Side-chain replacements in a minibinder against a RapZ C-terminal domain-containing protein

The starting design is a 71-residue helical minibinder. Its target is a RapZ C-terminal domain-containing protein from unclassified Candidatus Melainabacteria, possibly just one domain of that protein.

Target: MIIELVSFAFKNGDSPNCNYLIDVRFLNNPYYVQELKPLCGLDKDVIGFFKDNRDAQQFLKELYKWITYIIEANKKAKKEKIIIAIGCTGGQHRSPYIAECLGNHIVKKKLVSELTIYHTLLKKYNVAVTT

Starting design: GREFSPEEREARVSGLSRAFARLRGRDLKEFSPEEFASAAMNFYLVSRVLLGEEEARRRVEEAVREYRELQ

Structure prediction before any mutation:
Amino acid sequence: MIIELVSFAFKNGDSPNCNYLIDVRFLNNPYYVQELKPLCGLDKDVIGFFKDNRDAQQFLKELYKWITYIIEANKKAKKEKIIIAIGCTGGQHRSPYIAECLGNHIVKKKLVSELTIYHTLLKKYNVAVTT
Amino acid sequence: GREFSPEEREARVSGLSRAFARLRGRDLKEFSPEEFASAAMNFYLVSRVLLGEEEARRRVEEAVREYRELQ
Repeated sequence: MIIELVSFAFKNGDSPNCNYLIDVRFLNNPYYVQELKPLCGLDKDVIGFFKDNRDAQQFLKELYKWITYIIEANKKAKKEKIIIAIGCTGGQHRSPYIAECLGNHIVKKKLVSELTIYHTLLKKYNVAVTT
Repeated sequence: GREFSPEEREARVSGLSRAFARLRGRDLKEFSPEEFASAAMNFYLVSRVLLGEEEARRRVEEAVREYRELQ
């Protein structure tokens, strides 16, 4: 099974074509912290902001349980690929952070044979292949 | 601090519920069962974090009932 993760910005219009849409706009927004505003969700200080945020960490725990369930359900349905879109307003901080965390979890736990992550606002693309 | 007040938590859940109903510029009644299930799961995950499991379950069950009545 192949998983594609795509982080995007709601301000830029419609979500990408996807099987699952995860809206993370409920999270505290680092954009309003002066030092974090020019950074992105992959930068150390933004990662630290979210690691110190209880709701963000609790959401990630719930998301990790959800992805295991979704992978099992889609394997039973004989789906070869699923696309998961993760969105926040700006696409710069919250959604890239969550997408990267989810992707790292999927790779670390070897849940699928191939994972891609595309951060549309950051124009960053990662591929991981597992056996 | 970094923690949301109960009022802020409620506002964010209510905001997601409204965004849920208008995702992609469509009314809830126009969602396919698959689209609704995906949106309801996101709503459940967020509500669980902000309001706790019991309240999240209650709100998702209400959303499911509302969706079924619109079909």

The binder's second helix supplies most of the contacts. Its Met41, Leu45, Arg48 and Val49 lie along the target helix running from Asp55 to Trp66, while its Asn42 hydrogen bonds to the backbone of target Asp23. Binder Arg12, Val46 and Leu50 gather around target Phe26, and binder Arg9 pairs with target Asp55. Two binder loops extend the interface, one toward target Asn28 and the other toward target Ser15 and Leu21.

All structures are computed, and each change in binding reflects how a prediction model rates the interface, with nothing measured. Each candidate carries replacements in the binder and is compared with the template, the best design up to that point.

1. The first candidate changes leucine 16 to serine in the first helix, where the leucine rests against target Asp23. Predicted binding is stronger, and this becomes the template. Ser16 has no steady contact with the target. A hydrophobic side chain is a poor neighbour for a carboxylate, so the smaller, polar serine may help by leaving the aspartate more open to water.

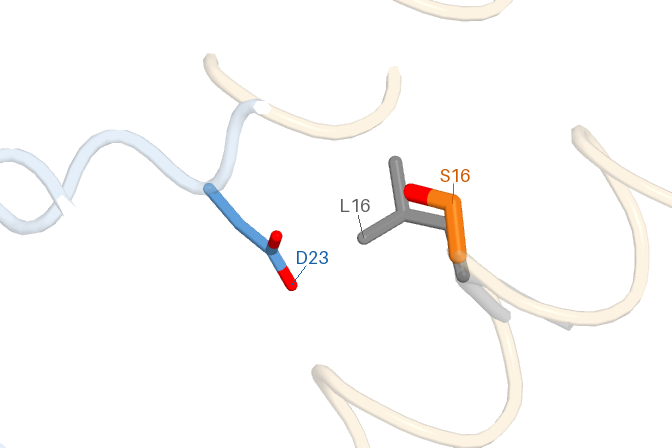
Leucine 16 to serine beside target Asp23, with the old side chain gray, the new one orange and the target's residues blue. These views use one predicted model apiece and draw its polar contacts as dashes; the text goes by what most predictions agree on, which may be fewer bonds.

2. Next comes arginine 12 to lysine, also in the first helix. The arginine lies against target Phe26 and hydrogen bonds to the backbone of Phe26 and Leu27. Predicted binding is essentially unchanged, so the template stays. Lys12 loses the hydrogen bonds but still covers the ring, and binder Arg2 gains a backbone hydrogen bond to target Asn28. The lost bonds appear dispensable, or else the new one offsets them.

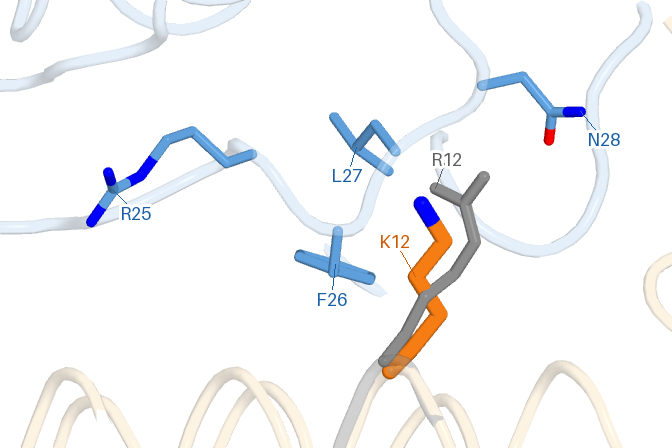
Arginine 12 to lysine near target Arg25, Phe26, Leu27 and Asn28.

3. This candidate combines phenylalanine 4 to tryptophan, arginine 24 to isoleucine and leucine 50 to glutamate. On the target, Phe4 touches Asn28, Arg24 hydrogen bonds to Ser15 and the Pro16 backbone, and Leu50 touches Phe26. Predicted binding is far weaker, and the candidate is dropped. The model cannot place the binder reliably. Losing hydrogen bonds and putting a negative charge against an aromatic ring are both plausible costs, but neither is tested alone.

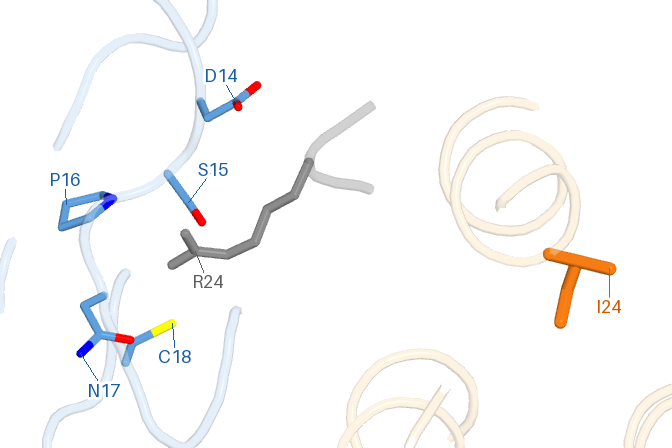
Arginine 24 to isoleucine, overlaid on the template's pose beside target Asp14 through Cys18.

4. The replacements are glutamate 3 to aspartate, arginine 12 to phenylalanine and arginine 48 to lysine. In the template, Glu3 and Arg48 form salt bridges with target Arg54 and Glu62 respectively, and Arg12 holds the Phe26 loop. The prediction is for weaker binding, and the template stands. The binder shifts, with Asp3 now reaching target Asn29, Thr89 and Arg94. Lys48 keeps its salt bridge, but Phe12 makes no lasting contact, and the binder's Phe4, Leu23 and Arg24 lose their original partners. The new contacts seem not to repay those losses.

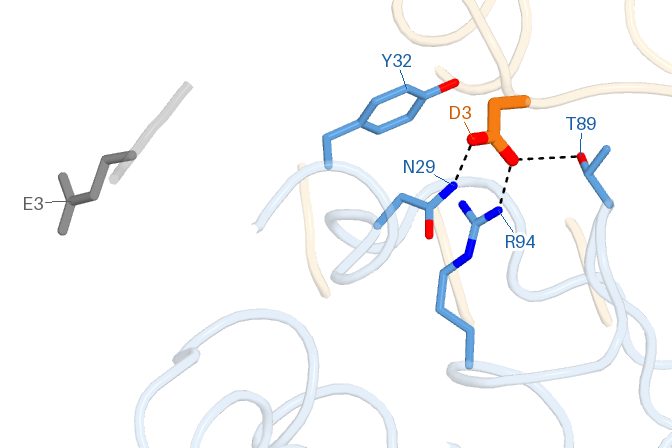
Glutamate 3 to aspartate near target Asn29, Tyr32, Thr89 and Arg94, with the template overlaid on the new pose.

5. Here the only replacement is phenylalanine 4 to tyrosine, in the N-terminal loop where the ring leans on target Asn28. Predicted binding weakens, so it is not adopted. Tyr4 keeps that contact and adds hydrogen bonds to the backbone of target Phe26 and Asn28. The contacts do not explain the decline, and they show that extra hydrogen bonds need not improve a prediction.

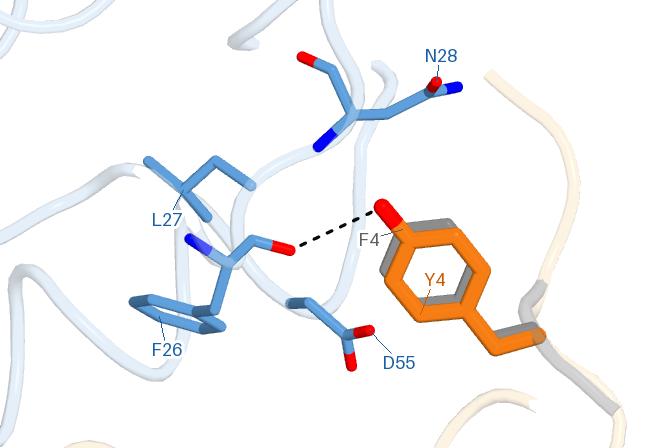
Phenylalanine 4 to tyrosine among target Phe26, Leu27, Asn28 and Asp55.

6. Phenylalanine 4 to alanine and arginine 12 to alanine accompany arginine 24 to aspartate. The first two old residues contact the target's Phe26 to Asn28 stretch, and the third bonds to its Ser15 and Pro16. Binding is predicted to be much weaker, leaving the template in place. No dependable pose emerges. Trimming two large side chains while reversing a charge near target Asp14 probably removes too much support at once.

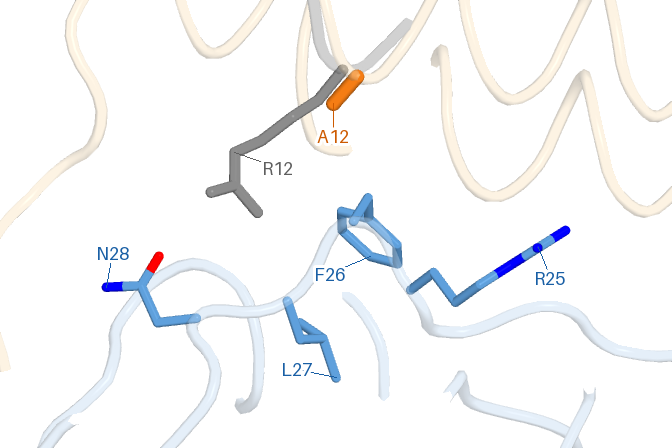
Arginine 12 to alanine near target Arg25, Phe26, Leu27 and Asn28.

7. Arginine 12 to lysine returns, with alanine 63 to valine. Arg12 grips the target's Phe26 loop, whereas Ala63, in the third helix, has no regular target contact. Predicted binding holds level and neither replacement is kept. The contacts change as in candidate 2, and Val63 stays clear of the target, which probably explains why it adds nothing.

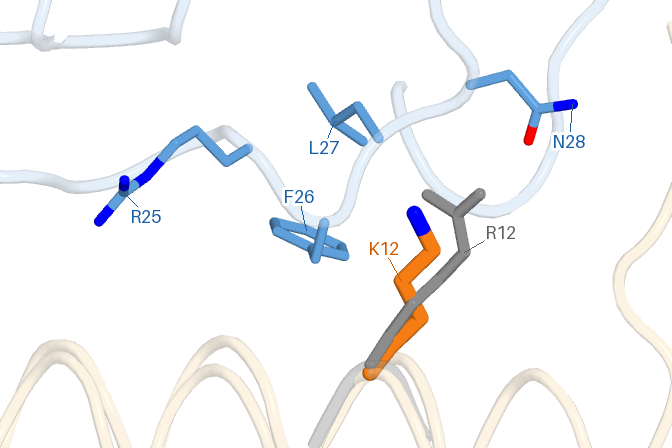
Arginine 12 to lysine with target residues Arg25 through Asn28.

8. Arginine 12 to phenylalanine is paired with glycine 25 to lysine. Arg12 bonds to the backbone of target Phe26 and Leu27, and the loop glycine only grazes target Asp14. Predicted binding is much weaker, and the candidate is discarded. Phe12 meets target Phe26, but Lys25 finds no steady partner. Binder Glu3 moves from target Arg54 to Asn28, Phe4 moves from Asn28 to Phe26, and Leu23 leaves target Leu21. The ring may displace its neighbours, or the loop may need glycine's flexibility.

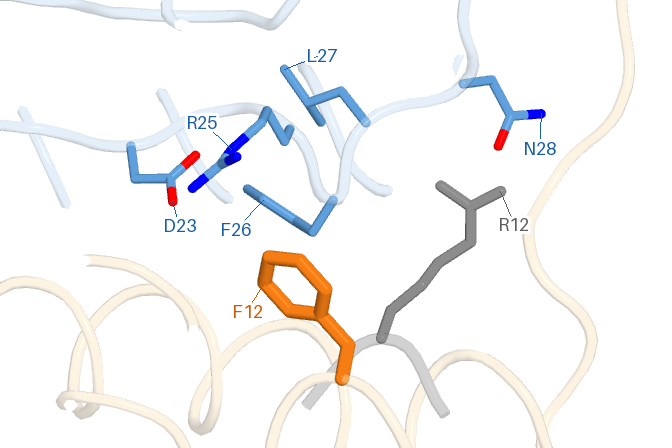
Arginine 12 to phenylalanine near target Asp23 and Arg25 through Asn28.

9. Two N-terminal replacements follow, arginine 2 to histidine and phenylalanine 4 to isoleucine. Arg2 brushes target Asn28 and Asn53, while Phe4 sits against Asn28. There is no real change in predicted binding, and the template is retained. Both new side chains touch the target only lightly, and binder Arg12 gains a hydrogen bond to target Asn28. A ring at position 4 seems optional in this setting.

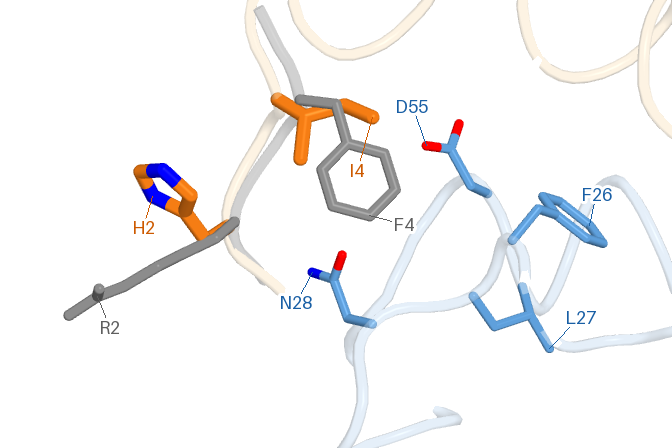
Phenylalanine 4 to isoleucine and arginine 2 to histidine near target Phe26, Leu27, Asn28 and Asp55.

10. This candidate carries arginine 12 to phenylalanine, alanine 19 to lysine and methionine 41 to valine. Arg12 engages the target's Phe26 loop, Ala19 skims its Asp23 and Arg25, and Met41 lies on its Trp66. Far weaker binding is predicted, so the template continues. The binder's placement is uncertain. Lysine could be repelled by Arg25, and valine may be too short to reach Trp66. Phe12 has accompanied a decline each time, though always with other replacements.

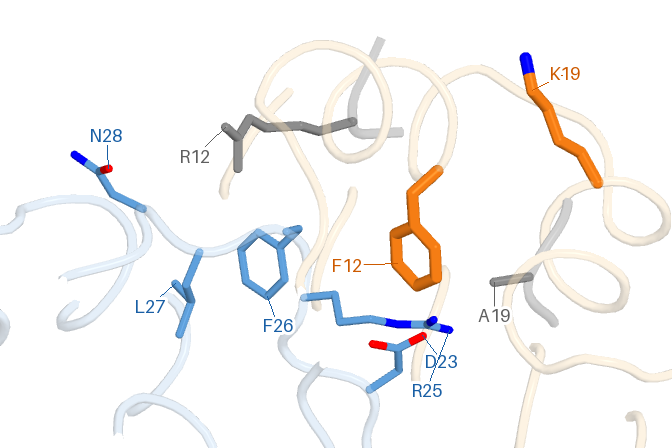
Arginine 12 to phenylalanine and alanine 19 to lysine, overlaid on the template's pose near target Asp23 and Arg25 through Asn28.

11. Glutamate 3 to tryptophan, phenylalanine 4 to tyrosine and leucine 45 to tryptophan go in together. Glu3 pairs with target Arg54, Phe4 touches Asn28, and Leu45 nestles among Phe59, Glu62 and Trp66. Predicted binding is far weaker, and all three are set aside. The model settles on no trustworthy arrangement. Tryptophan may be too large for the space at position 45, although the other replacements could share the blame.

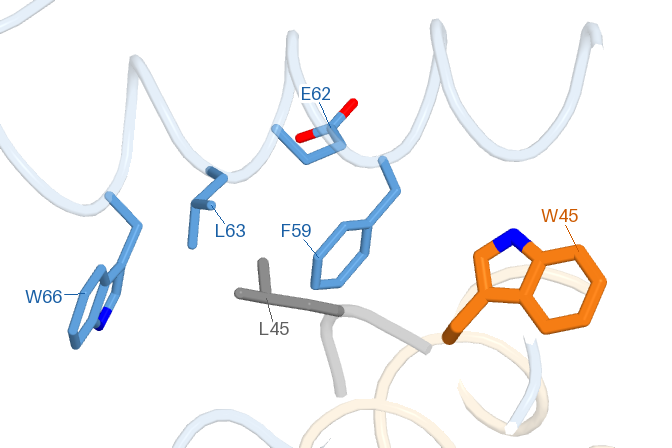
Leucine 45 to tryptophan, overlaid on the template's pose among target Phe59, Glu62, Leu63 and Trp66.

12. The replacement is leucine 23 to methionine, at a loop position touching target Leu21. Predicted binding stays about the same, and leucine remains. Met23 makes the same contact, suggesting that either hydrophobic side chain can serve here.

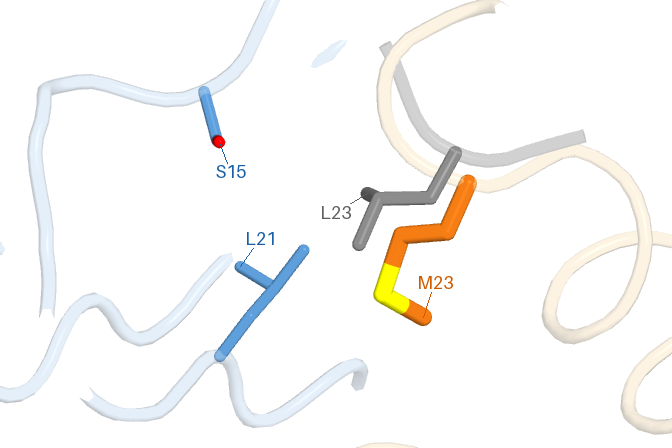
Leucine 23 to methionine beside target Ser15 and Leu21.

13. Phenylalanine 4 to tyrosine and arginine 12 to lysine are joined by leucine 45 to isoleucine. The old residues contact the target at Asn28, at Phe26 and Leu27, and at Phe59, Glu62 and Trp66, respectively. Predicted binding strengthens, and all three enter the template. Tyr4 hydrogen bonds to the Phe26 and Asn28 backbone and now also to the Asn28 side chain. Lys12 covers Phe26, Ile45 keeps Phe59 and Glu62 but releases Trp66, and binder Glu3 loses its salt bridge. Since tyrosine alone was unfavorable and lysine alone neutral, the gain may come from isoleucine or from the combination. Perhaps lysine frees the Phe26 backbone for tyrosine.

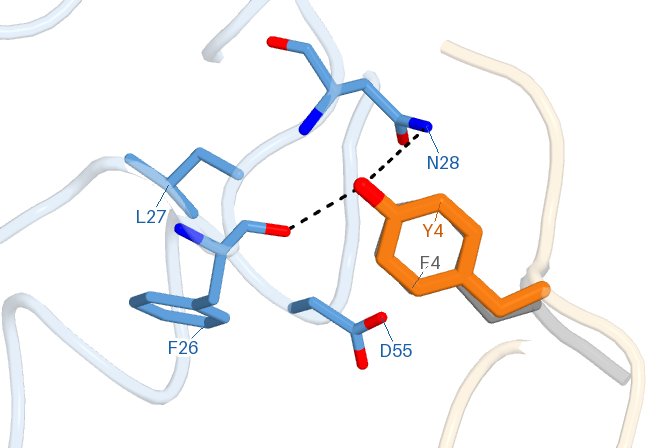
Phenylalanine 4 to tyrosine near target Phe26, Leu27, Asn28 and Asp55.

14. In the second helix, asparagine 42 to glycine accompanies arginine 48 to histidine. Asn42 contacts target Ile22 and Asp23, bonding to the latter's backbone, and Arg48 pairs with target Glu62. Predicted binding is weaker, and the template is unchanged. Gly42 loses those contacts, His48 touches Glu62 without a salt bridge, and binder Arg24 lets go of target Ser15. The missing polar interactions are a likely cause, and glycine may also loosen the helix.

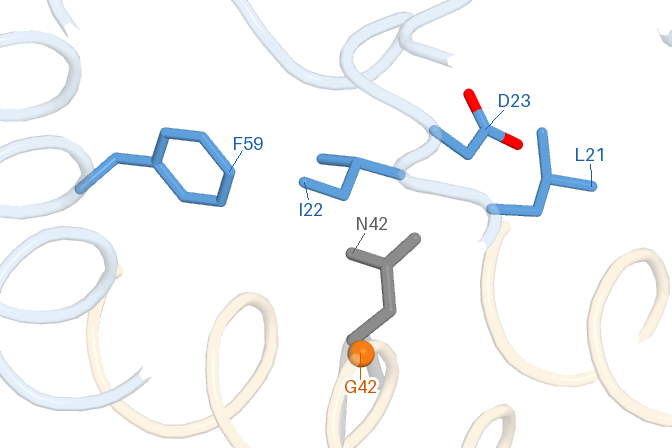
Asparagine 42 to glycine near target Leu21, Ile22, Asp23 and Phe59.

15. The replacements are arginine 24 to glutamate, methionine 41 to tyrosine and asparagine 42 to phenylalanine. The old residues engage target Ser15, Trp66, and Ile22 with Asp23, respectively. Predicted binding turns much weaker, and none is carried forward. Glu24 has no stable contact, Tyr41 stays on Trp66, and Phe42 meets target Ile22, Phe59, Leu63 and Trp66 but cannot bond to the Asp23 backbone. Binder Val49 loses target Phe59, while Tyr4 gains a bond to the target's Leu27 backbone. The added hydrophobic contact apparently cannot make up for the lost polar anchors.

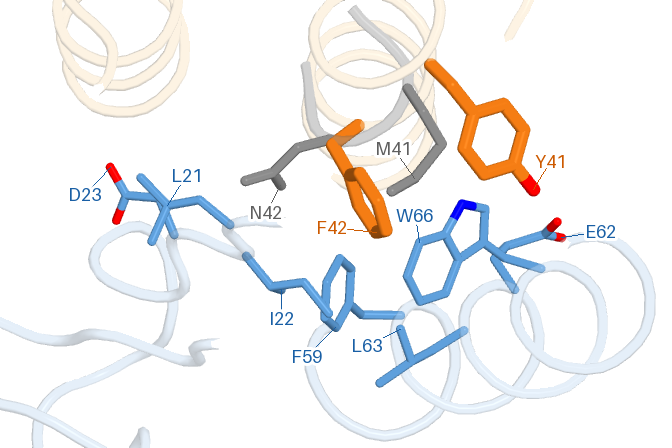
Asparagine 42 to phenylalanine and methionine 41 to tyrosine near target Leu21, Ile22, Asp23, Phe59, Glu62, Leu63 and Trp66.

16. This candidate changes arginine 2 to tyrosine. In the current template, Arg2 makes a backbone hydrogen bond with target Asn28. Binding is predicted to be weaker, so arginine stays. Tyr2 rests against Asn28 without that bond, possibly because the ring repositions the flexible terminus.

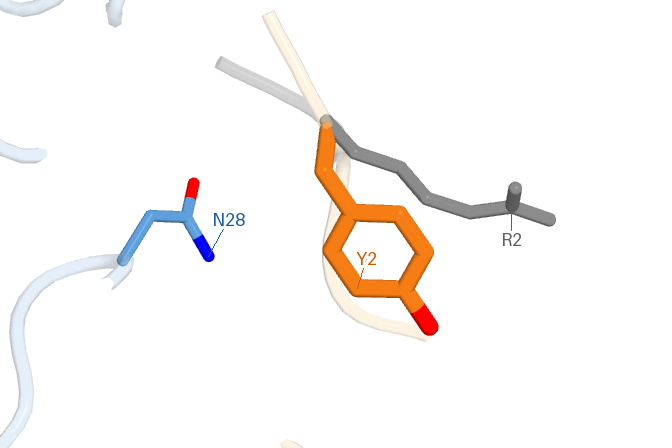
Arginine 2 to tyrosine beside target Asn28.

17. Glycine 1 to serine is combined with arginine 48 to lysine. The glycine only brushes target Asn28, Phe49 and Asn53, and the arginine forms a salt bridge with target Glu62. Predicted binding is stronger, making this the new template. Ser1 sits against Phe49 and Asn53 and hydrogen bonds to the Phe49 backbone. Lys48 preserves the salt bridge, though it lies near the like charge of target Lys65. Serine may pin down the terminus, but its share cannot be separated from lysine's.

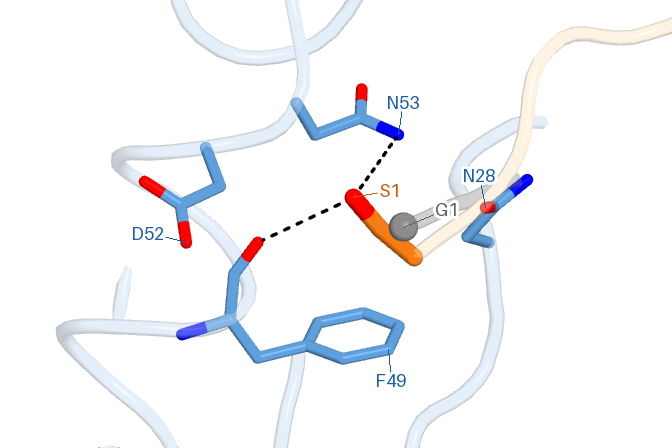
Glycine 1 to serine near target Asn28, Phe49, Asp52 and Asn53.

18. The replacement is serine 38 to asparagine, at a second-helix position in light contact with target Asn19, Tyr20 and Leu21. Predicted binding is about level, and serine is kept. Asn38 meets Tyr20 and hydrogen bonds to the Leu21 backbone, while binder Tyr4 gains a bond to the target's Leu27 backbone. Why these additions bring no benefit is not evident from the contacts.

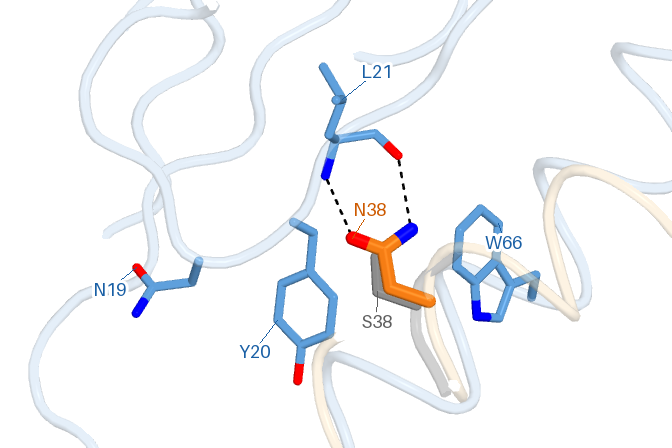
Serine 38 to asparagine near target Asn19, Tyr20, Leu21 and Trp66.

The best design is candidate 17, which differs from the start by Ser1, Tyr4, Lys12, Ser16, Ile45 and Lys48. Its interface is modelled with confidence, and its predicted binding is far stronger than the starting design's.

Final design: SREYSPEEREAKVSGSSRAFARLRGRDLKEFSPEEFASAAMNFYIVSKVLLGEEEARRRVEEAVREYRELQ

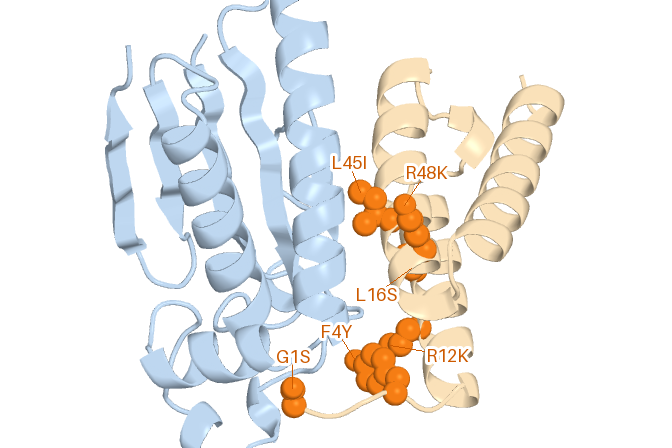
The final complex, with the target pale blue, the binder pale orange and the side chains that differ from the start as orange spheres.

For this target, the predictions favor a core of medium-sized hydrophobic side chains. Binder Met41 covers target Trp66, Ile45 and Val49 meet Phe59, Val46 and Leu50 meet Phe26, and leucine or methionine at 23 meets Leu21. Around this core, they favor keeping the binder's polar anchors: Asn42 on the target's Asp23 backbone, Arg24 on Ser15, and lysine or arginine at 48 opposite Glu62. Binder Arg9 pairs with target Asp55 but is never varied. Position 12 suits a long, positive side chain over target Phe26, and position 16 prefers small, polar serine to leucine near target Asp23. At the N-terminus, the favored arrangement is hydrogen bonding from Ser1, the Arg2 backbone and Tyr4, with tyrosine favored only alongside Lys12 and Ile45.

The predictions disfavor tyrosine at binder position 2. They also caution against large rings at 12, 42 or 45, a negative charge at 24 or 50, and stripping away the polar anchors, although that evidence comes entirely from candidates with several replacements.